Student: How does a binder grip a helix and a neighbouring strand where charged and polar side chains, comfortable in water, mingle with greasy ones? That is the problem on this GYD family protein from Burkholderia sp. RF2-non_BP3.

The target is: MPTFVMLTRVSPDAVKTPEKLAELEHHAVHRLQKTCGQIEWLHNFALMGRYDYLDIFTAPDLDTAFRISAGMRTLGHASVEIFPAVEWKVFKALVASLD

The starting nanobody is: QVQLVESGGGSVQAGGSLRLSCAASGYTSSISVAGWFRQAPGKEREGVAALLTKDGTTYYADSVKGRFTVSLDNAKNTVYLQMNSLKPEDTALYYCAAGLSAKFSLRTTNLVDYWGQGTQVTVSA

Predicted structure:
């Protein structure tokens, strides 16, 4: 399955307590599960900078990645950027196949 | 500060059933995902089943779908794995696992925050 990288920025007004952060995460995962099927989360990181989270996940196709973007954007407390990604070794094989 | 204690392992013949239990203690309200991994000799630890604690959504490895059921008893802070139609290839050390994030994968251990000590399941032909 294709790999995607998602960068998330949470609205400053959305998280006022530690408990609220967990609630927003549960709600987001539940919504994505209902609308996008099973998402395979490979890594998640908190970031120090413009973005708050980095997630690496797989999904079956581009349509699913767009559904994930729409699902996150319509929650009203976060913005996301999603990038299709391949491992470096896969990219090198693609480059080697160009004639 | 979460502690996980497994029980219910043992030996059984192929086709048999076992029920594993995992009792959680400590700051259990922080757990978003609970589930089971297993490790056969000479192999990497692999995910078996998981459950989102807030809404009960379940996930299963393809190799166990239709045979294993994960469930949660909130009153006891205990997650169960009901294993039916057991096969010799199900022989492994079974670990209870818990995550603080609702983001989880059965294909990696990267997102597991707490592990139990493991309980042995042996399935003979």

Tutor: It has to replace the water it displaces with hydrogen bonds and close packing. Every structure and change in binding here is computed, not measured. The starting nanobody has no reliable placement on the target.

Student: What does S32G+T57I+K103N do, with an edit in each binding loop, CDR1, CDR2 and CDR3?

Tutor: It is predicted to be harmful. It adds flexibility, trades a hydroxyl for hydrocarbon and removes a charge, but with neither design reliably placed, no contacts explain the loss.

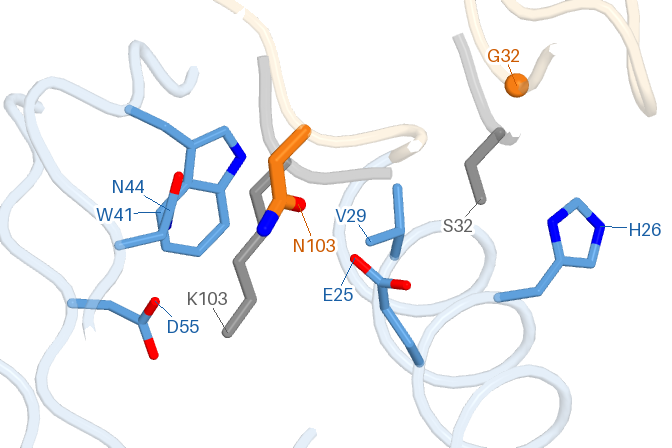
K103N and S32G are shown with target Glu25, His26 and Asp55, with old side chains gray, new ones orange and target residues blue. In every panel, a dashed line is a polar contact in that particular model; the text counts only contacts that most of the models share.

Student: And K54R+G99A+R107K, in CDR2 and CDR3?

Tutor: That comes out harmless, with no predicted gain, so the start stays. Both positive charges are preserved, and the placement remains uncertain.

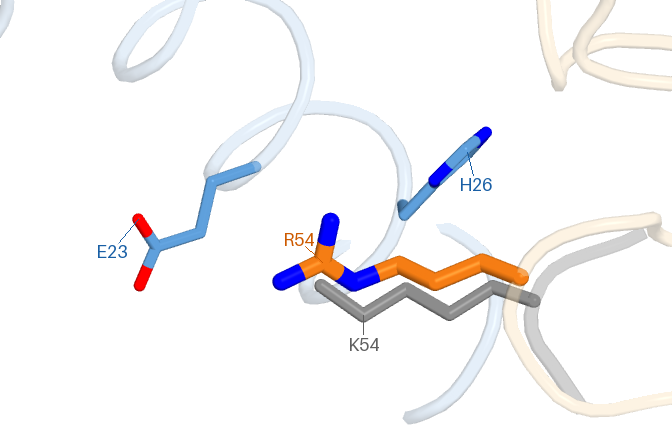
K54R is shown with target Glu23 and His26.

Student: What about S101G+F104K+L111G, all in CDR3?

Tutor: The prediction is harmful. Losing two hydrophobic side chains may leave less surface to bury, though there is no dependable interface to check.

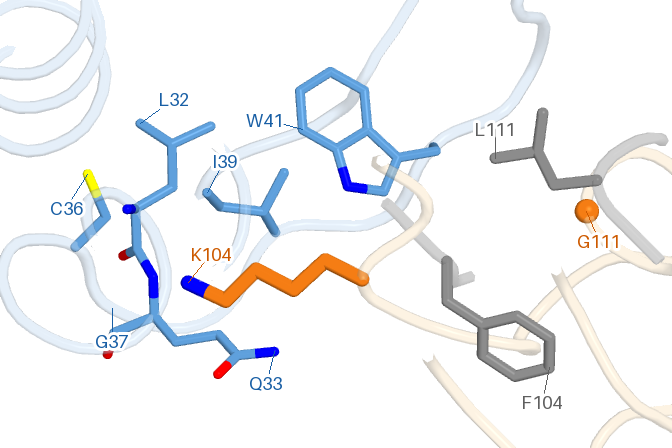
F104K and L111G appear near target Gln33, Ile39 and Trp41, with the old binder laid onto the new pose.

Student: And T57R+K103I+F104W?

Tutor: It too is predicted to be harmful. A positive charge moves from CDR3 to CDR2 and a ring grows, but the binder stays unsettled and no single edit can be blamed.

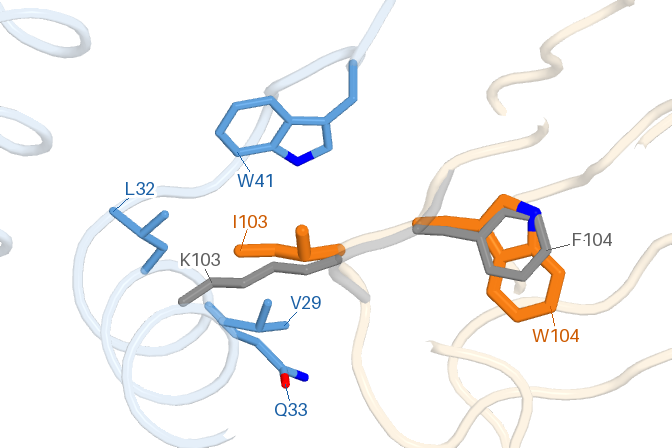
K103I and F104W appear near target Val29, Gln33 and Trp41, with the old binder overlaid on the new pose.

Student: What does L111Y do alone?

Tutor: It is expected to be harmful. Exchanging this CDR3 leucine for a hydroxyl-bearing ring yields no clear binding mode, so the reason is unknown.

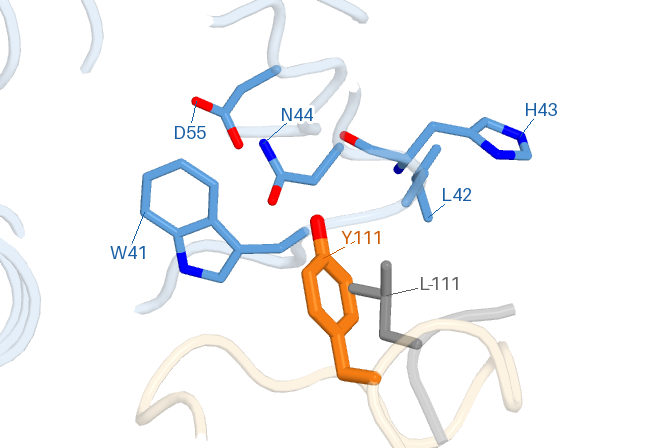
L111Y is shown with target Trp41, His43 and Asn44.

Student: How about T28I+A34V+G99L?

Tutor: This is predicted to be harmless but no better, and is not kept. The extra hydrocarbon in CDR1 and CDR3 leaves the placement unresolved.

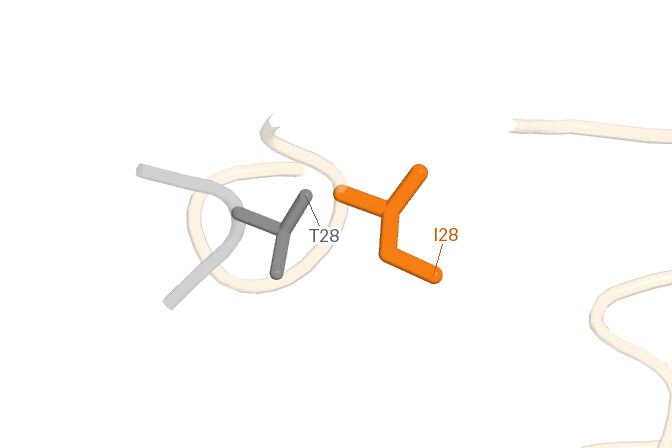
T28I is shown, with no target residue close enough to draw.

Student: And A102Y, in CDR3?

Tutor: Harmless again, with predicted binding about level. Yet a definite pose appears: binder Tyr102 lies against Glu25, His26 and Val29 of the target helix, and its backbone hydrogen-bonds to Glu25. The ring offers much more surface than alanine, but the start remains the best design so far.

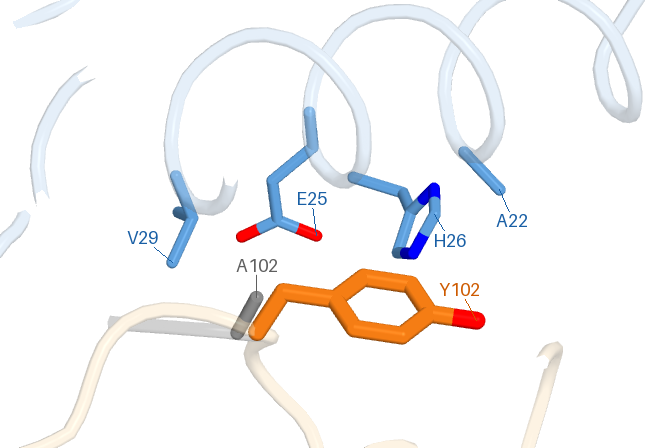
A102Y is shown with target Glu25, His26 and Val29.

Student: What happens with A102Y+N110Y+L111Y?

Tutor: It is predicted to be helpful and becomes the best design so far. Where the start has no settled contacts, binder Tyr102 rests on target His26, Val29 and His30, its backbone bonding to Gln33. Along the target strand, binder Tyr110 meets Leu42 and His43 and hydrogen-bonds to the side chain and backbone of Asn44. Binder Tyr111 covers target Trp41 through Asn44 and bonds to the His43 backbone.

Tyrosine suits such mixed surfaces because it can both pack and hydrogen-bond. Neither A102Y nor L111Y helps alone, so the gain may come from N110Y or from the combination.

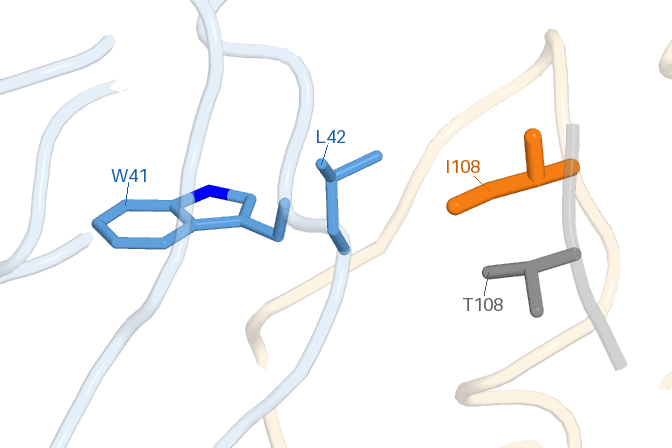
T108I is shown with target Trp41 and Leu42.

Student: That view shows T108I, so let me step back to the starting nanobody, before it acquires those tyrosines. What does T108I do there?

Tutor: Against the start, it is predicted to be harmful. This CDR3 position loses its hydroxyl, but no trustworthy contacts say whether that matters.

Student: And T53N+Y59N+S101R, also on the start?

Tutor: Harmful, by the prediction. CDR2 gains amides and loses a ring while CDR3 gains a charge, and the lack of a settled pose leaves the cause open.

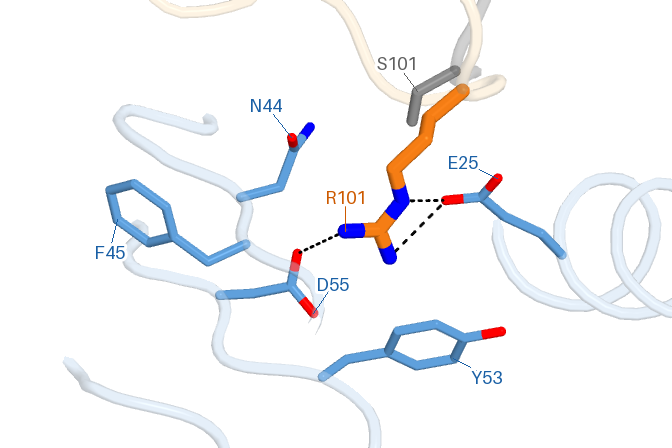
S101R is shown with target Glu25, Tyr53 and Asp55.

Student: What about F104Q on the start?

Tutor: It is predicted to be harmful. Every design replacing binder Phe104 fares worse, which suggests that its phenyl ring is useful, although only this one isolates the position and none is reliably placed.

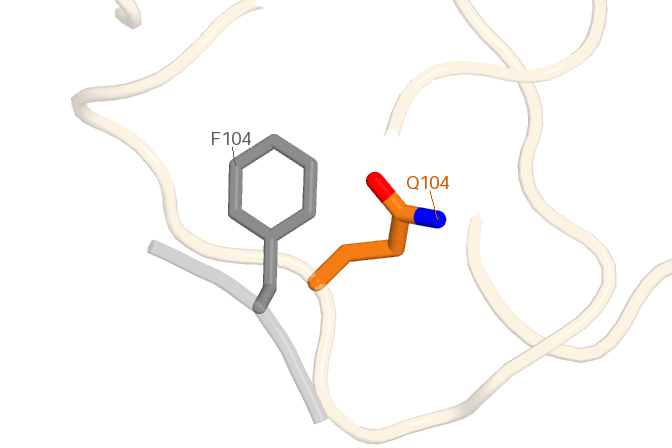
F104Q is shown, with no target residue near enough to draw.

Student: Where does that leave A102Y+N110Y+L111Y?

Tutor: It follows those designs and, being predicted helpful, replaces the start. All three tyrosines are carried forward, with CDR3 spanning the target's helix and strand.

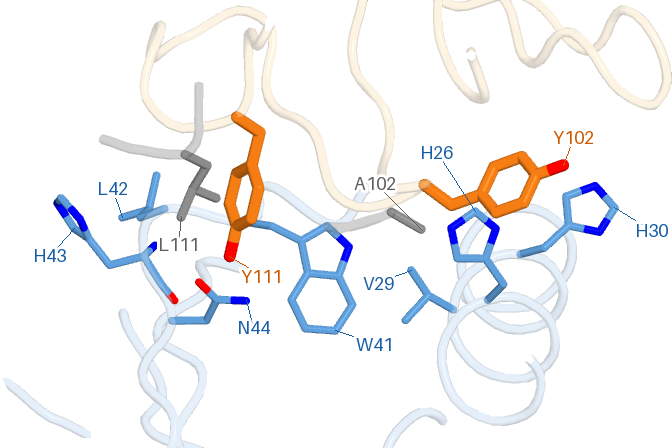
A102Y and L111Y are shown with target His26, Val29, His30 and Trp41 through Asn44.

Student: What does adding T28I do?

Tutor: It is predicted to be helpful, and is kept. Neither threonine nor isoleucine at this CDR1 position makes lasting contact with the target, so the contacts do not explain the gain.

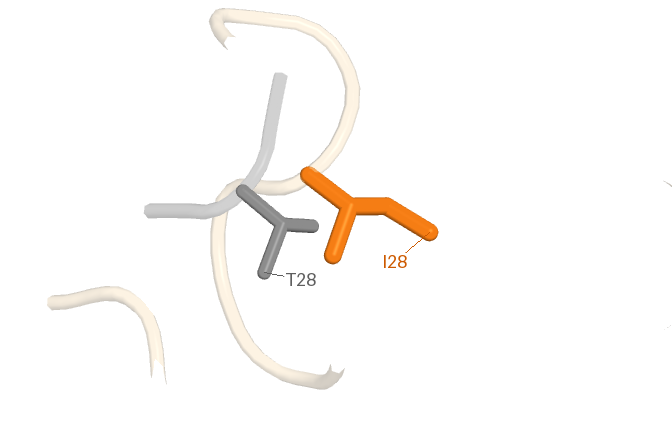
T28I is shown, with no target residue within drawing distance.

Student: And Y102W?

Tutor: The prediction is severely harmful. Binder Tyr102 sits against target His26, Val29 and His30, whereas tryptophan leaves no reliable pose. The larger ring may not fit this patch of helix.

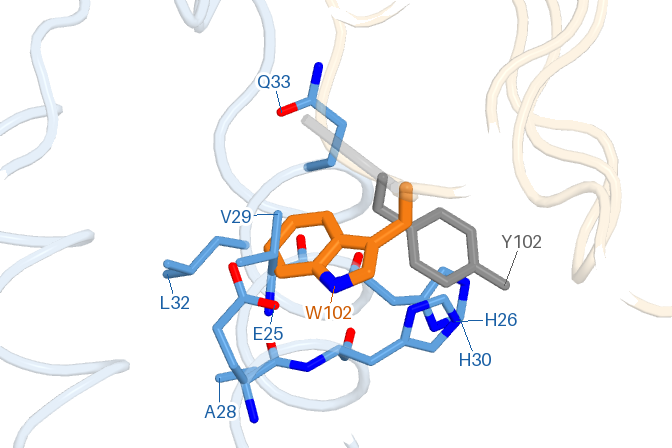
Y102W appears near target His26, Val29 and His30, with the variant laid onto the earlier design's pose.

Student: How does T57I+Y102T+S105Y fare?

Tutor: It is predicted to be very harmful. Beforehand, binder Thr57 grazes target Lys34, Tyr102 lies on the helix, and Ser105 hydrogen-bonds to target Glu40. Afterwards the placement is uncertain. Either CDR3 edit could plausibly be responsible, but this design cannot separate the three.

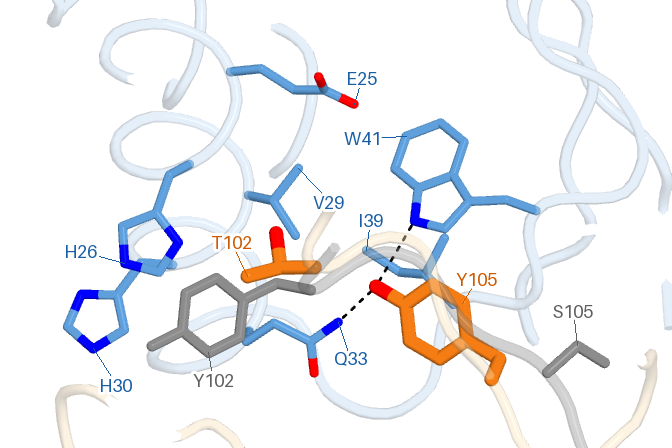
Y102T and S105Y are shown with target His26, Val29, Gln33 and Trp41.

Student: What about G99I, near the beginning of CDR3?

Tutor: This is expected to be helpful and joins the best design so far. Neither residue steadily touches the target. Isoleucine might restrict the loop's motion, but that is a guess; alanine and leucine here appear only in the earlier, neutral combinations.

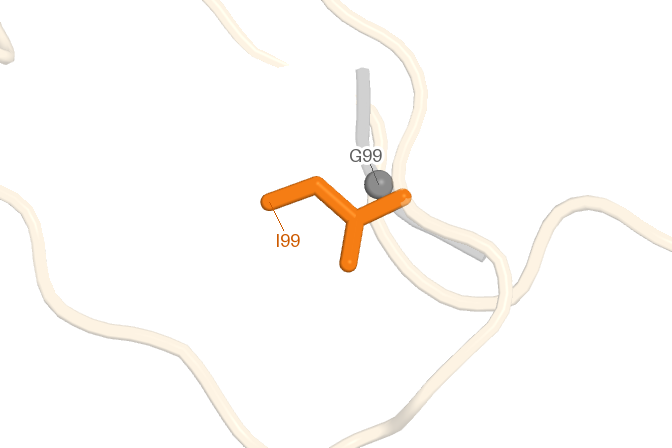
G99I is shown, with no target residue close enough to include.

Student: And Y110T?

Tutor: It is predicted to be strongly harmful. Binder Tyr110 presses against target His43 and Asn44 and hydrogen-bonds to the latter, while threonine only brushes that stretch. Its hydroxyl probably sits on too short a side chain. A new bond from binder Tyr111 to target Asp55 does not compensate.

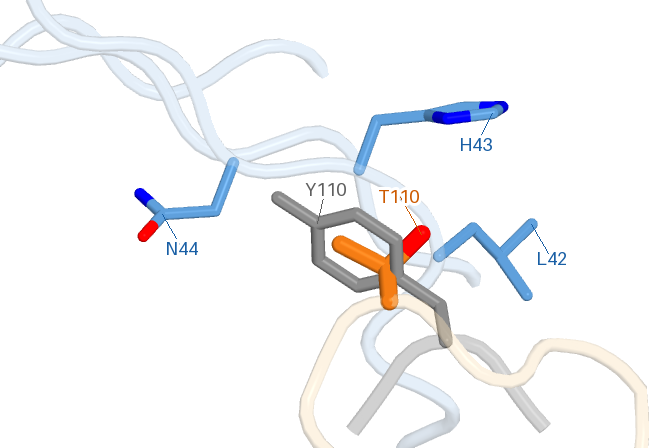
Y110T is shown with target Leu42, His43 and Asn44.

Student: What does S105Y do by itself?

Tutor: Very harmful is the prediction. Binder Ser105 nestles against target Glu40 and hydrogen-bonds to it, and with tyrosine the pose is no longer dependable. The spot seems to suit a small donor and lack room for a ring.

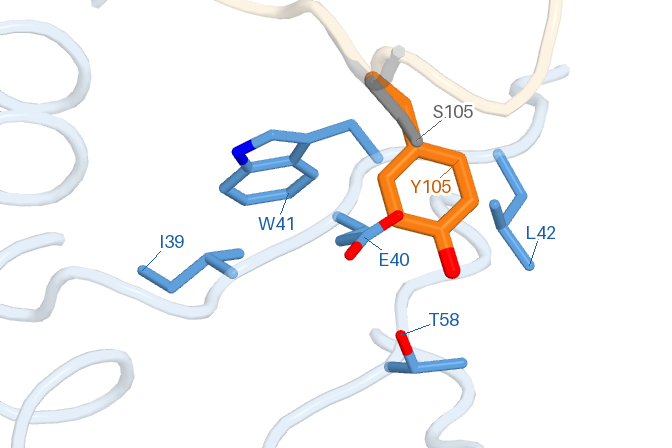
S105Y appears near target Ile39, Glu40 and Trp41, with the variant overlaid on the earlier design's pose.

Student: And Y59F+T108N+T109D?

Tutor: Together they are predicted to be helpful, and are kept. In CDR2, binder Tyr59 bonds to the backbone of target Gln33, whereas Phe59 packs against that residue. In CDR3, Thr108's packing against target Leu42 gives way to a hydrogen bond from Asn108 to its backbone, a natural job for an amide. Binder position 109 has no lasting contact either way.

Elsewhere, binder Leu52 gains contact with target Gln33, and the binder's Leu106 backbone bonds to target Glu40, which loses its salt bridge with binder Arg107. Binder Tyr111 gains a bond to target Asn44 but gives up its Leu42 contact and His43 backbone bond. No single edit can take the credit.

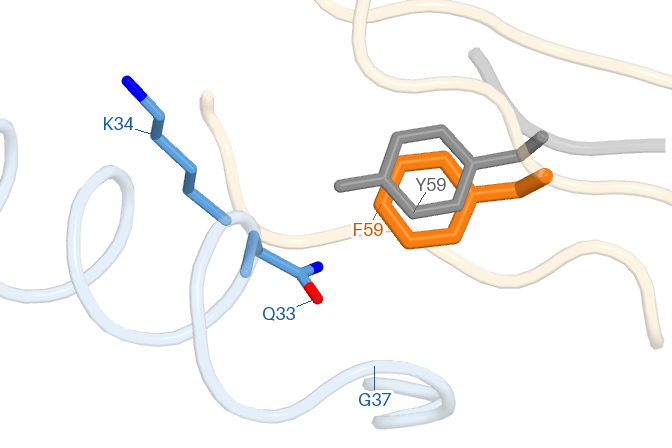
Y59F is shown with target Gln33, Lys34 and Gly37.

Student: Which design is best overall?

Tutor: The one carrying T28I+Y59F+G99I+A102Y+T108N+T109D+N110Y+L111Y, which is predicted to bind far better than the start and has a confidently modelled interface.

Its sequence is: QVQLVESGGGSVQAGGSLRLSCAASGYISSISVAGWFRQAPGKEREGVAALLTKDGTTFYADSVKGRFTVSLDNAKNTVYLQMNSLKPEDTALYYCAAILSYKFSLRNDYYVDYWGQGTQVTVSA

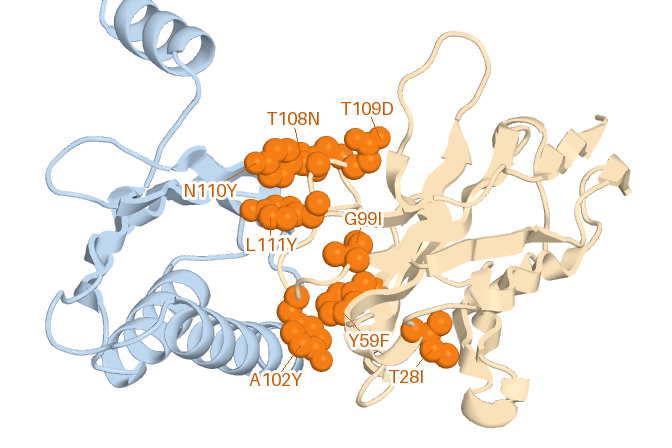
The whole complex shows the target in pale blue and the binder in pale orange, with side chains that differ from the start as orange spheres.

Student: So what does this target want from a binder?

Tutor: The predictions favor a CDR3 that holds helix and strand together: Tyr102 on target His26, Val29 and His30, and Tyr110 and Tyr111 packing and hydrogen-bonding around target His43 and Asn44. Between them, binder Lys103 forms salt bridges with target Glu25 and Asp55, while binder Phe104 lies against target Gln33 and pairs backbones with Trp41. Small, polar Ser105 serves target Glu40, and Asn108 reaches the target's Leu42 backbone.

The other loops support the grip on the helix, with binder Ser32 and Asp55 bonding to target His26 and His30, and hydrophobic Leu52 and Phe59 against target Gln33. Isoleucine is favored at binder positions 28 and 99 without steady contact. The predictions argue against tryptophan at 102, glutamine at 104, a bulky ring at 105, shortening Tyr110 to threonine, and adding Tyr111 on its own.